The target is a type II toxin-antitoxin system RelE/ParE family toxin from an unclassified Sphingomonas.

Target sequence: MRKLRLSAVASADLRDIRQHSKTIFGAKVALDYMNGFRSVFGLLRERPLAGTVEEGLGQEVRKFSYRSHAVYYRFEDDVIDVIRILHHAQNARAQIGARQ

Starting nanobody, numbered sequentially along the chain: QVQLQESGGGLVQAGGSLRLSCAASGHTASINIMGWFRQAPGKEREFVGAISLMFGDTSYADSVKDRFTISRDNAKNTVYLEMNNLKPEDTAVYYCAASEPYFDDYGNPEDYDYWGQGTQVTVSS

Predicted structure:
């Protein structure tokens, strides 16, 4: 079975998203939004190539969009490593430190 | 670094209850999962249950589901394992474990970064 894990930075991203959503929209909406991320993680574990390749973000980085955010990850050796989870308004190149 | 210290183990009669505690100290702000594993003599370490600090959900092994409950006290960086209706087959050394990274399958001990020394639970018939 494939493994999925978040980097320390991606885990912090997700915690910030939860808190922001709770503050703005309340606990019920935040819980629903977070459960959607769990569904995305399940999907990526079953279909690791579902995200689109983002060539400007470094080697083998893929992007999977979910509502207002995108999950940035790599897939290698049956492991999905989530690198960042960024709002669509954020600059992914700056946040991930992209290289050509 | 994170240090984990279990407490609350001991001898209890079958059908009884026991509460284990796991206190986390050190660099605890980035811990995302805390869990419990157990190992009986001559057996492999097995998953008991875990709580995600990221999502607030719990997961349990089928053998303890409906009898064991995990809760946390955020103010004290402490996770509890409430064990009810204990059976002789629950006799084991119970280990607390923690992970900084989040992962979506809590039952694999290789995914946890930090471990306590263990506390003995003995259930007499």
């Amino acid at each position: 079975m494939r493994k999925l894990r978040l980097s320390a930075v991606a885990s912090a991203d997700l915690r910030d998203i939860r808190q922001h959503s709770k503050t703005i929209f309340g606990a019920k909406v935040a819980l629903d939004y977070m459960n959607g991320f769990r569904s995305v993680f399940g999907l990526l574990r079953e279909r690791p190539l579902a995200g689109t390749v983002e060539e400007g973000l470094g080697q083998e980085v893929r992007k999977f969009s979910y509502r207002s955010h995108a999950v940035y990850y790599r897939f290698e050796d049956d492991v999905i490593d989530v690198i960042r989870i960024l709002h669509h308004a954020q600059n992914a190149r700056a946040q991930i430190g992209a290289r050509q | 670094q994170v240090q984990l210290q279990e407490s609350g183990g001991g001898l209890v009669q079958a059908g009884g209850s026991l509460r284990l505690s796991c206190a986390a100290s050190g660099h605890t702000a980035s811990i995302n999962i805390m869990g419990w594993f157990r190992q009986a003599p001559g057996k492999e370490r097995e998953f008991v249950g875990a709580i995600s600090l990221m999502f607030g959900d719990t997961s349990y092994a089928d053998s303890v589901k409906d009898r064991f409950t995990i809760s946390r006290d955020n103010a004290k960086n402490t996770v509890y394992l409430e064990m009810n209706n204990l059976k002789p087959e629950d006799t084991a050394v119970y280990y607390c474990a923690a992970s900084e990274p989040y992962f979506d399958d809590y039952g694999n001990p290789e995914d946890y970064d930090y471990w306590g020394q263990g506390t003995q639970v003995t259930v007499s018939s």

All structures and outcomes here are computed predictions about the binding interface, not measurements.

Problem: In which direction does predicted binding move with the binder edit Y102→D?

Solution: Downward. In the starting design, Y102 of CDR3 rests against target L6 and forms a backbone-to-backbone hydrogen bond with it, plus a backbone hydrogen bond to target S11. With aspartate, the binder has no reliable predicted placement. A short, charged side chain is probably a poor substitute for an aromatic ring beside a leucine. The starting design remains the current lead.

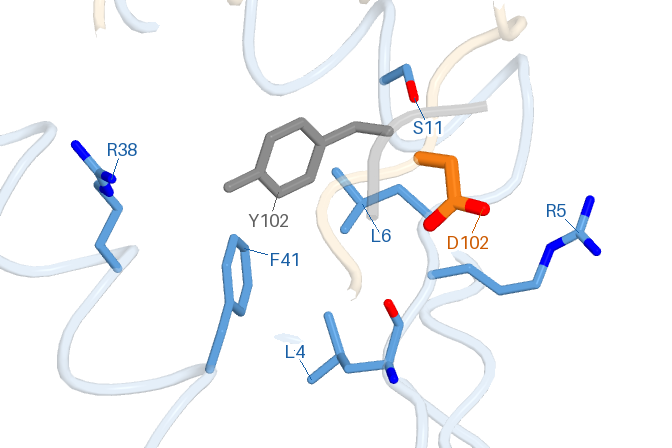
Y102→D laid onto the earlier pose, with the old side chain gray, the new one orange, and target residues including L6, S11 and F41 blue. In every panel, a dashed line is a polar contact in that particular model; the text follows the consensus of the predictions, so the two can differ.

Problem: Compare the F55→W variant with the current lead: which is predicted to bind more tightly?

Solution: Neither; they look equivalent. Binder F55, in CDR2, lies against target L14, M34 and R38. Tryptophan keeps L14 and R38 and trades M34 for target F41. Nearby, binder L53 loses its backbone hydrogen bond to target R18, and binder M54 loses contact with target S11. The larger ring seems to fit at some cost to its neighbours, and F55 stays.

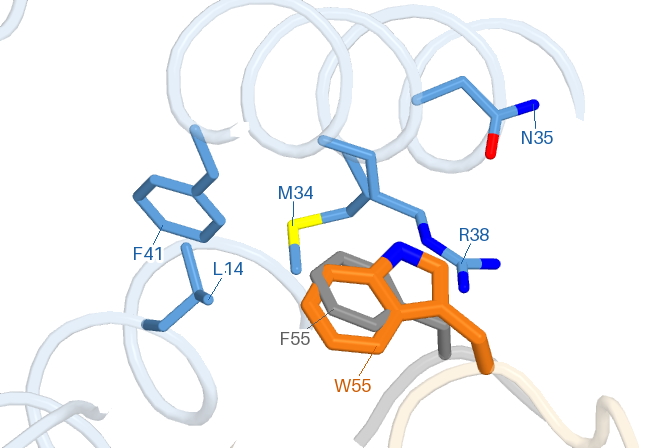
F55→W beside target L14, M34, R38 and F41.

Problem: Do N32→D and M54→L together bring about stronger predicted binding than that of the current lead?

Solution: Yes, stronger binding is predicted. In CDR1, binder N32 hydrogen-bonds to target R15, whereas the negatively charged D32 forms a salt bridge with it and adds a hydrogen bond to target S11. In CDR2, L54 keeps methionine's packing against target L14 and R15 and its backbone hydrogen bond to target R18, while exchanging target S11 for the more hydrophobic M34. Either edit could contribute to the gain. Both carry forward in the new lead.

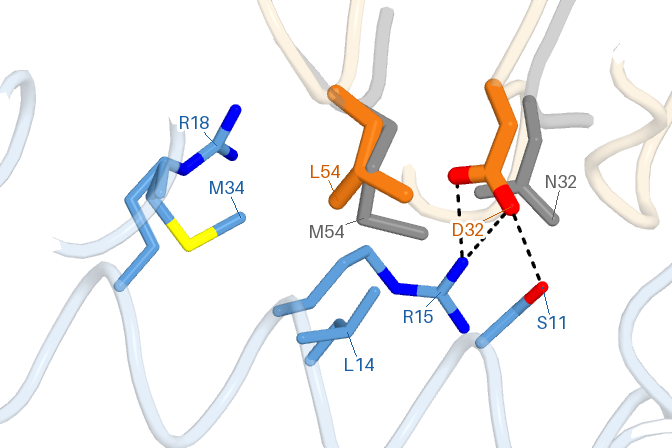
N32→D and M54→L with target S11, L14, R15, R18 and M34.

Problem: Does D104→H improve predicted binding to the target?

Solution: No, it makes predicted binding much worse. Binder D104, in CDR3, hydrogen-bonds to the backbone of target L4 through both its backbone and its side chain. It also lies against target L4 and R45 and forms a salt bridge with the arginine. Histidine removes the negative charge and changes the shape, but the modelled complex is too uncertain to show which matters. The edit is dropped.

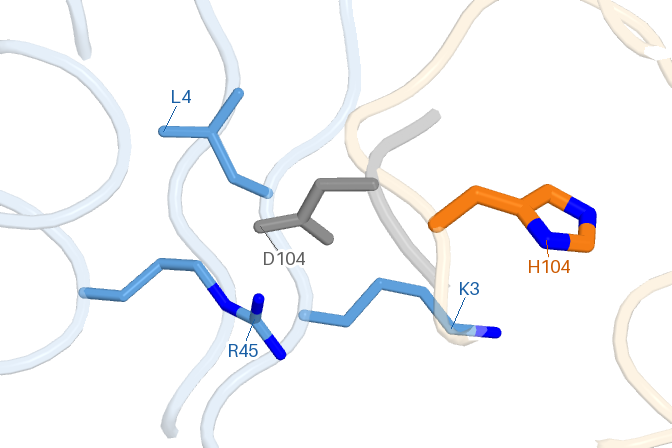
D104→H near target K3, L4 and R45.

Problem: Is predicted binding preserved, improved, or reduced following L53→F?

Solution: Greatly reduced. Binder L53 engages the target through a backbone hydrogen bond to R18, which phenylalanine could in principle also make, so the contacts do not explain the loss. The variant cannot be placed on the target with confidence; perhaps the bulkier ring disturbs the shape of CDR2. L53 stays.

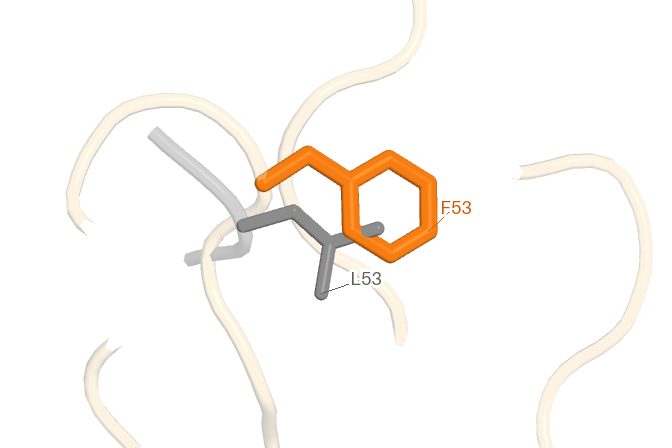
L53→F, with no target residue close enough to be drawn.

Problem: Which way does modelled binding move with Y102→S?

Solution: Sharply downward. In the current lead, binder Y102 nestles against both L6 and F41 of the target and keeps its backbone hydrogen bonds to target L6 and S11. Serine offers a hydroxyl without the ring, and no dependable complex emerges. This suggests that the ring's broad hydrophobic surface matters, and Y102 is kept.

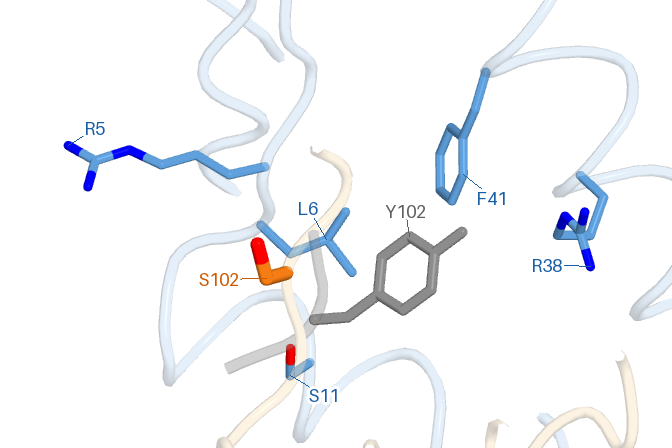
Y102→S laid onto the earlier pose, among target R5, L6, S11, R38 and F41.

Problem: Compare the F103→Y variant with the current lead: which is expected to hold the target more tightly?

Solution: Neither; they come out about even. Binder F103, in CDR3, lies against target R5. Tyrosine keeps that contact and also reaches target K3, while binder L54 loses touch with target M34. Either ring appears able to rest along the long arginine side chain, and the added hydroxyl brings no clear benefit. The current lead keeps F103.

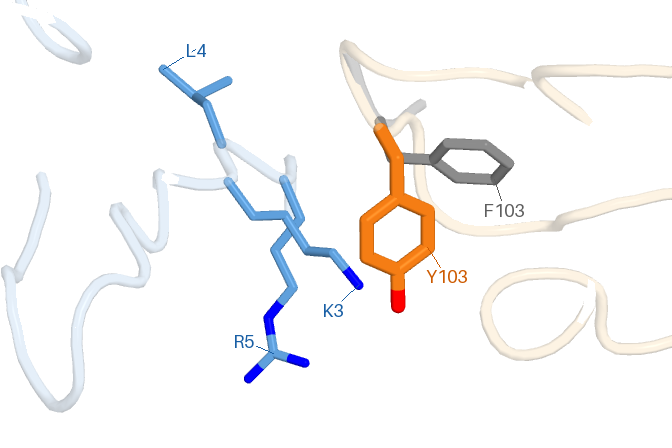
F103→Y alongside target K3, L4 and R5.

Problem: Does Y102→A give stronger computed binding than that of the current lead?

Solution: No, computed binding weakens greatly. Alanine leaves only a methyl group where the binder's tyrosine meets target L6 and F41, and the variant has no trustworthy pose. The backbone atoms that form the hydrogen bonds are still present, so they are apparently not enough without the side chain's packing. The edit is set aside.

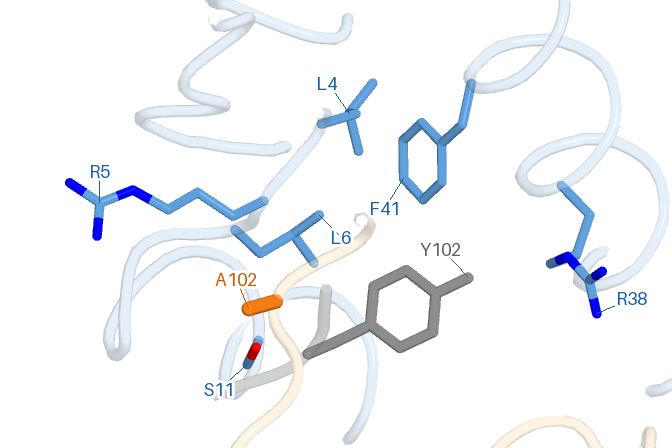
Y102→A laid onto the earlier pose, with target residues including L6, S11 and F41.

Problem: Does combining L54→F with F55→L improve predicted binding?

Solution: No, it makes predicted binding far worse. Binder L54 touches target L14, R15 and M34, while binder F55 touches target M34, R38 and F41. Exchanging the two leaves the loop's composition unchanged, yet the binder no longer settles convincingly on the target. The patch seems to need particular shapes in particular places, though this variant alone cannot divide the blame. Neither edit is kept.

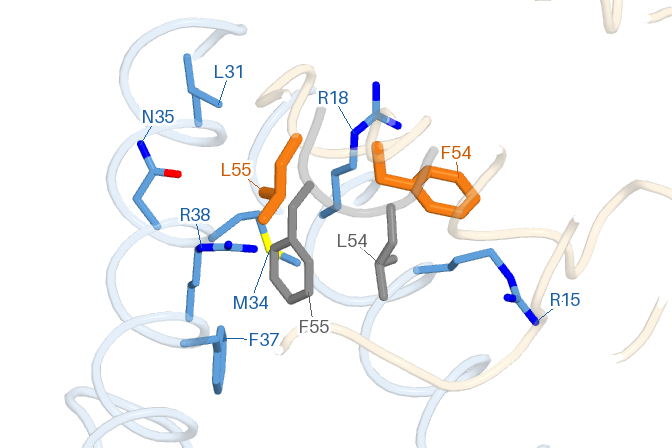
L54→F and F55→L with target residues including R15, R18, M34 and R38.

Problem: Is modelled binding preserved, improved, or reduced following F55→L alone?

Solution: Reduced. Leucine reaches the same target residues as phenylalanine, namely M34, R38 and F41, but neighbouring binder L54 loses its contact with M34. Touching the same partners need not mean fitting them equally well, and the smaller, branched side chain probably covers this surface less fully than a flat ring. F55 stays.

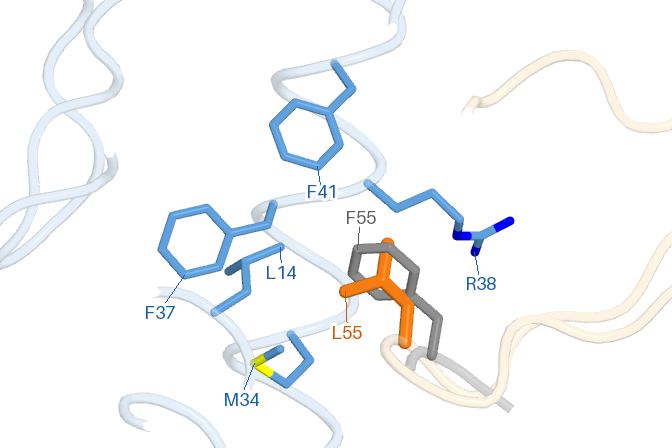
F55→L among target L14, M34, F37, R38 and F41.

Problem: In which direction does predicted binding move with L53→I and F55→Y together?

Solution: Downward. Binder I53 lacks leucine's backbone hydrogen bond to target R18 and makes no consistent contact with the target. Binder Y55 gains a hydrogen bond to the backbone of target M34 and still lies against M34 and R38, but loses target F41. Binder D57 also stops packing against target R38. The new bond apparently fails to repay these losses, which cannot be pinned on either edit alone. Both are dropped.

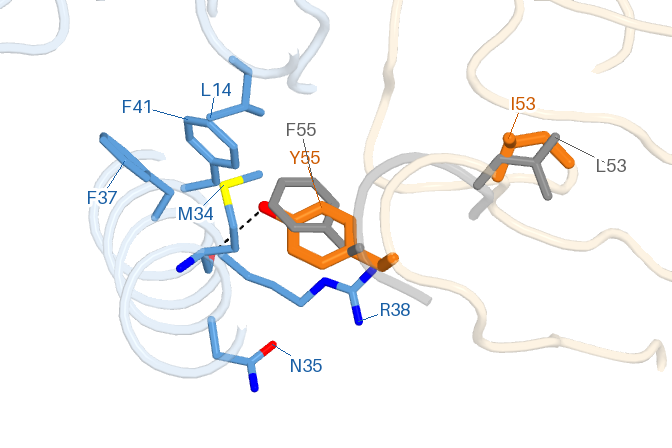
L53→I and F55→Y with target residues including M34, R38 and F41.

Problem: Compare the variant carrying F55→H and N108→K with the current lead: which is predicted to bind more tightly?

Solution: The current lead, by a wide margin. Histidine puts a smaller, more polar ring where binder F55 meets target M34, R38 and F41. Binder N108, in CDR3, only grazes target K3, and lysine there could bring two positive charges together. Poorer packing and repulsion are both plausible, but the edits come together and the variant's placement is uncertain. Neither carries forward.

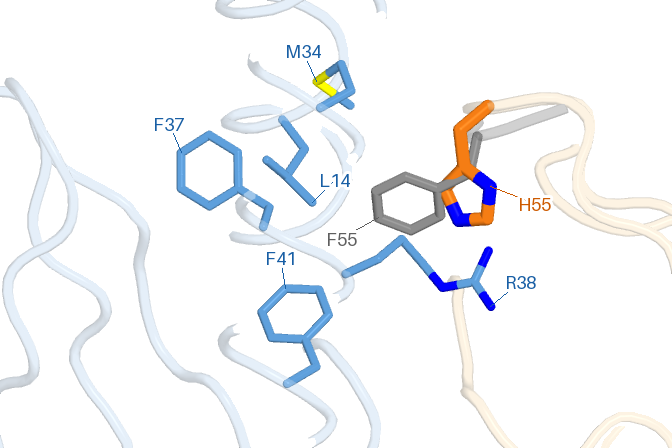
F55→H laid onto the earlier pose, beside target L14, M34, F37, R38 and F41.

Problem: Does Y102→E bring about stronger modelled binding than that of the current lead?

Solution: No, modelled binding falls steeply. Glutamate is longer than aspartate, but it still offers a charged group in place of the ring that meets target L6 and F41, and no credible pose results. Acidic, small polar and small nonpolar replacements all fare poorly, which points to lost aromatic bulk as the likely common cause. Binder Y102 stays.

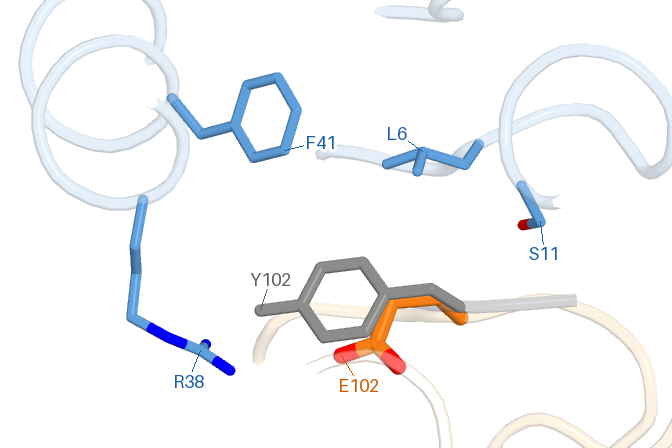
Y102→E near target L6, S11, R38 and F41.

Problem: Does L54→F on its own improve predicted binding?

Solution: No, it makes predicted binding worse. Phenylalanine keeps leucine's contacts with target L14 and R15 and leans on target R18, but gives up the backbone hydrogen bond to R18 and the contact with target M34. Over in CDR3, binder D104 loses its backbone pairing with target L4. The larger side chain may shift how the whole binder sits. L54 is retained.

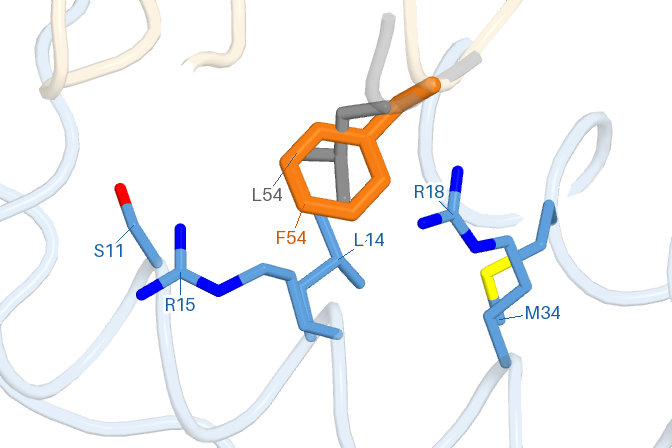
L54→F with target S11, L14, R15, R18 and M34.

Problem: Is computed binding preserved, improved, or reduced following P101→R?

Solution: Improved. Binder P101, in CDR3, only brushes target L6 and S11. Arginine settles against target S7 and A8, and binder D32 gains packing against target R15. No salt bridge appears for the new arginine, so the benefit may come from its reach, or from lifting proline's backbone constraint, more than from its charge. R101 joins D32 and L54 in the current lead.

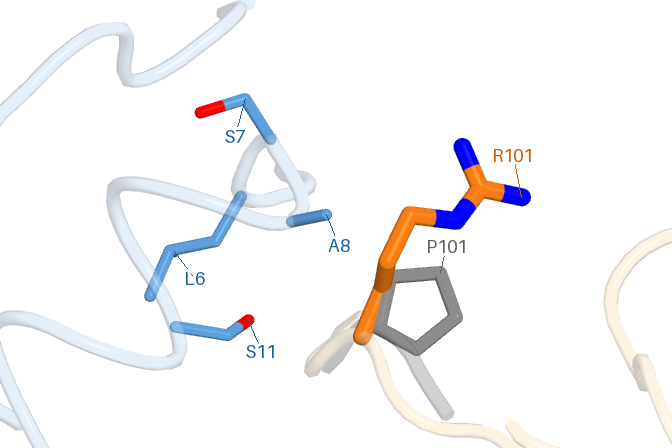
P101→R beside target L6, S7, A8 and S11.

Problem: Which way does predicted binding move with D104→W?

Solution: Upward. The binder gives up aspartate's salt bridge with target R45, along with its side-chain hydrogen bond and packing at target L4, but keeps the backbone pairing with L4. Tryptophan spreads across R38, F41, G42 and R45 on a target helix, where the glycine's lack of a side chain probably leaves room for the indole. This broad packing seems to outweigh the lost polar contacts, which the smaller histidine may be unable to do. W104 carries forward.

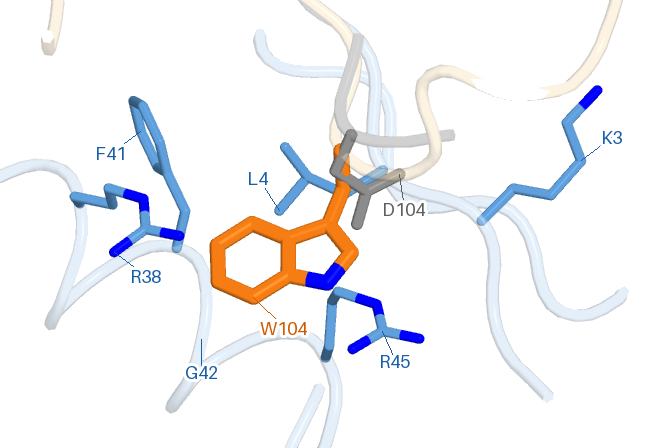
D104→W with target K3, L4, R38, F41, G42 and R45.

Problem: Compare the variant carrying D32→N and L54→F with the current lead: which is expected to bind more tightly?

Solution: The current lead, by far. Returning binder position 32 to asparagine replaces the salt bridge to target R15 with a hydrogen bond and loses the bond to target S11. Binder L54 at this stage touches only target L14 and R15; phenylalanine adds target R18 and M34, with a backbone hydrogen bond to R18. The lost charge is a plausible cost, but this pair alone does not separate it from the ring's effect. Neither edit is kept.

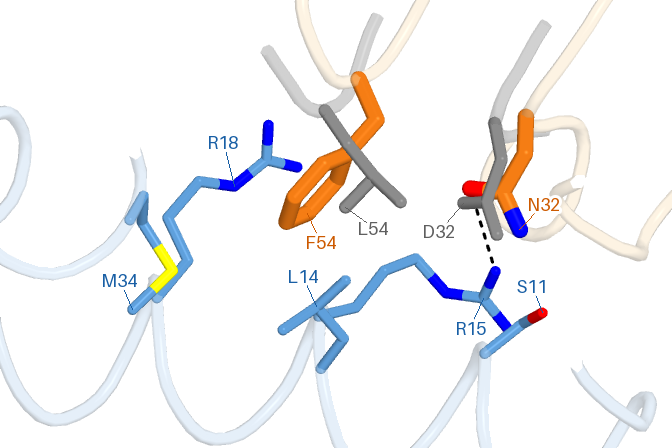
D32→N and L54→F among target S11, L14, R15, R18 and M34.

Problem: With R101 and W104 in the binder, does L54→F alone bring about stronger predicted binding than that of the current lead?

Solution: No, predicted binding weakens. Phenylalanine again adds packing against target R18 and M34 and a backbone hydrogen bond to R18, but binder L53 loses its own backbone bond to that arginine. The ring may gain its contacts at the expense of the loop's fit. The decline is smaller than when D32→N accompanies it, which supports a real contribution from the binder's aspartate. L54 stays.

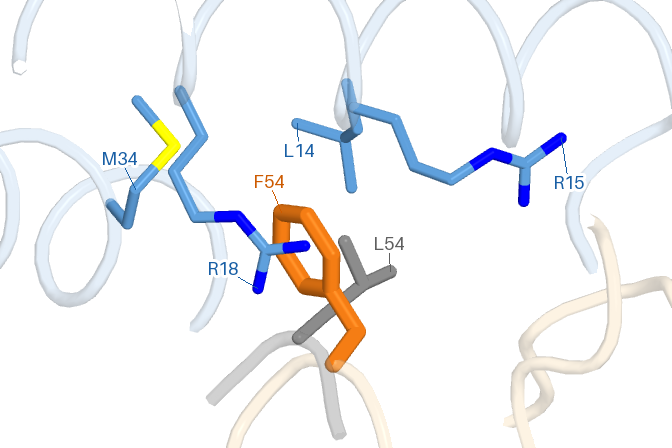
L54→F beside target L14, R15, R18 and M34.

The best design overall carries N32→D, M54→L, P101→R and D104→W. It is predicted to bind far better than the starting nanobody, and its interface is modelled with confidence.

Final sequence: QVQLQESGGGLVQAGGSLRLSCAASGHTASIDIMGWFRQAPGKEREFVGAISLLFGDTSYADSVKDRFTISRDNAKNTVYLEMNNLKPEDTAVYYCAASERYFWDYGNPEDYDYWGQGTQVTVSS

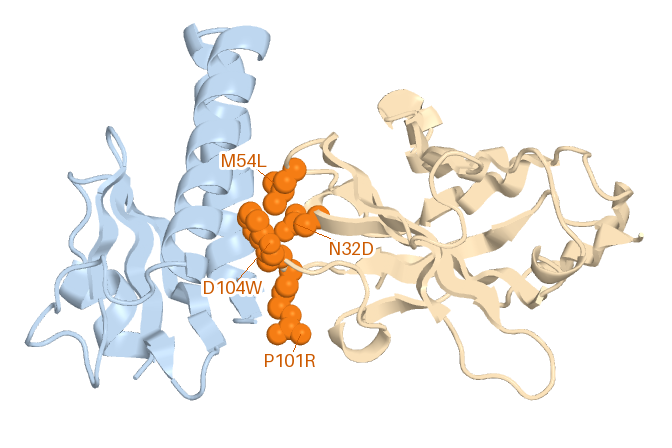
The whole final complex, with the target pale blue, the binder pale orange and the side chains that differ from the start as orange spheres.

Against this target, the predictions favor a CDR3 that pairs its backbone with the target's strand at L4 and L6 while laying large rings against the adjoining helix. Binder Y102 spans target L6 and F41, and binder W104 covers target R38, F41, G42 and R45. Between them, position 103 accepts phenylalanine or tyrosine against target R5. At position 101, arginine reaching target S7 and A8 is preferred to proline.

In the other loops, the predictions favor hydrophobic packing flanked by acids that meet the target's arginines. Binder D32 pairs with target R15, and binder D57, which no variant tests, pairs with target R38. Leucine suits position 54 against target L14 and R15, and leucine at 53 maintains a backbone hydrogen bond to target R18. Position 55 is best served by a hydrophobic aromatic ring near target M34, R38 and F41, with tryptophan matching phenylalanine in the starting design.

The predictions disfavor small or acidic residues at binder position 102, histidine at 104, phenylalanine at 53 or 54, and leucine at 55. Tyrosine and histidine at 55 are also suspect, though each appears only alongside another edit. Added bulk is favored where the target seems to have room for it, as at binder position 104, and extra contacts alone do not guarantee stronger predicted binding.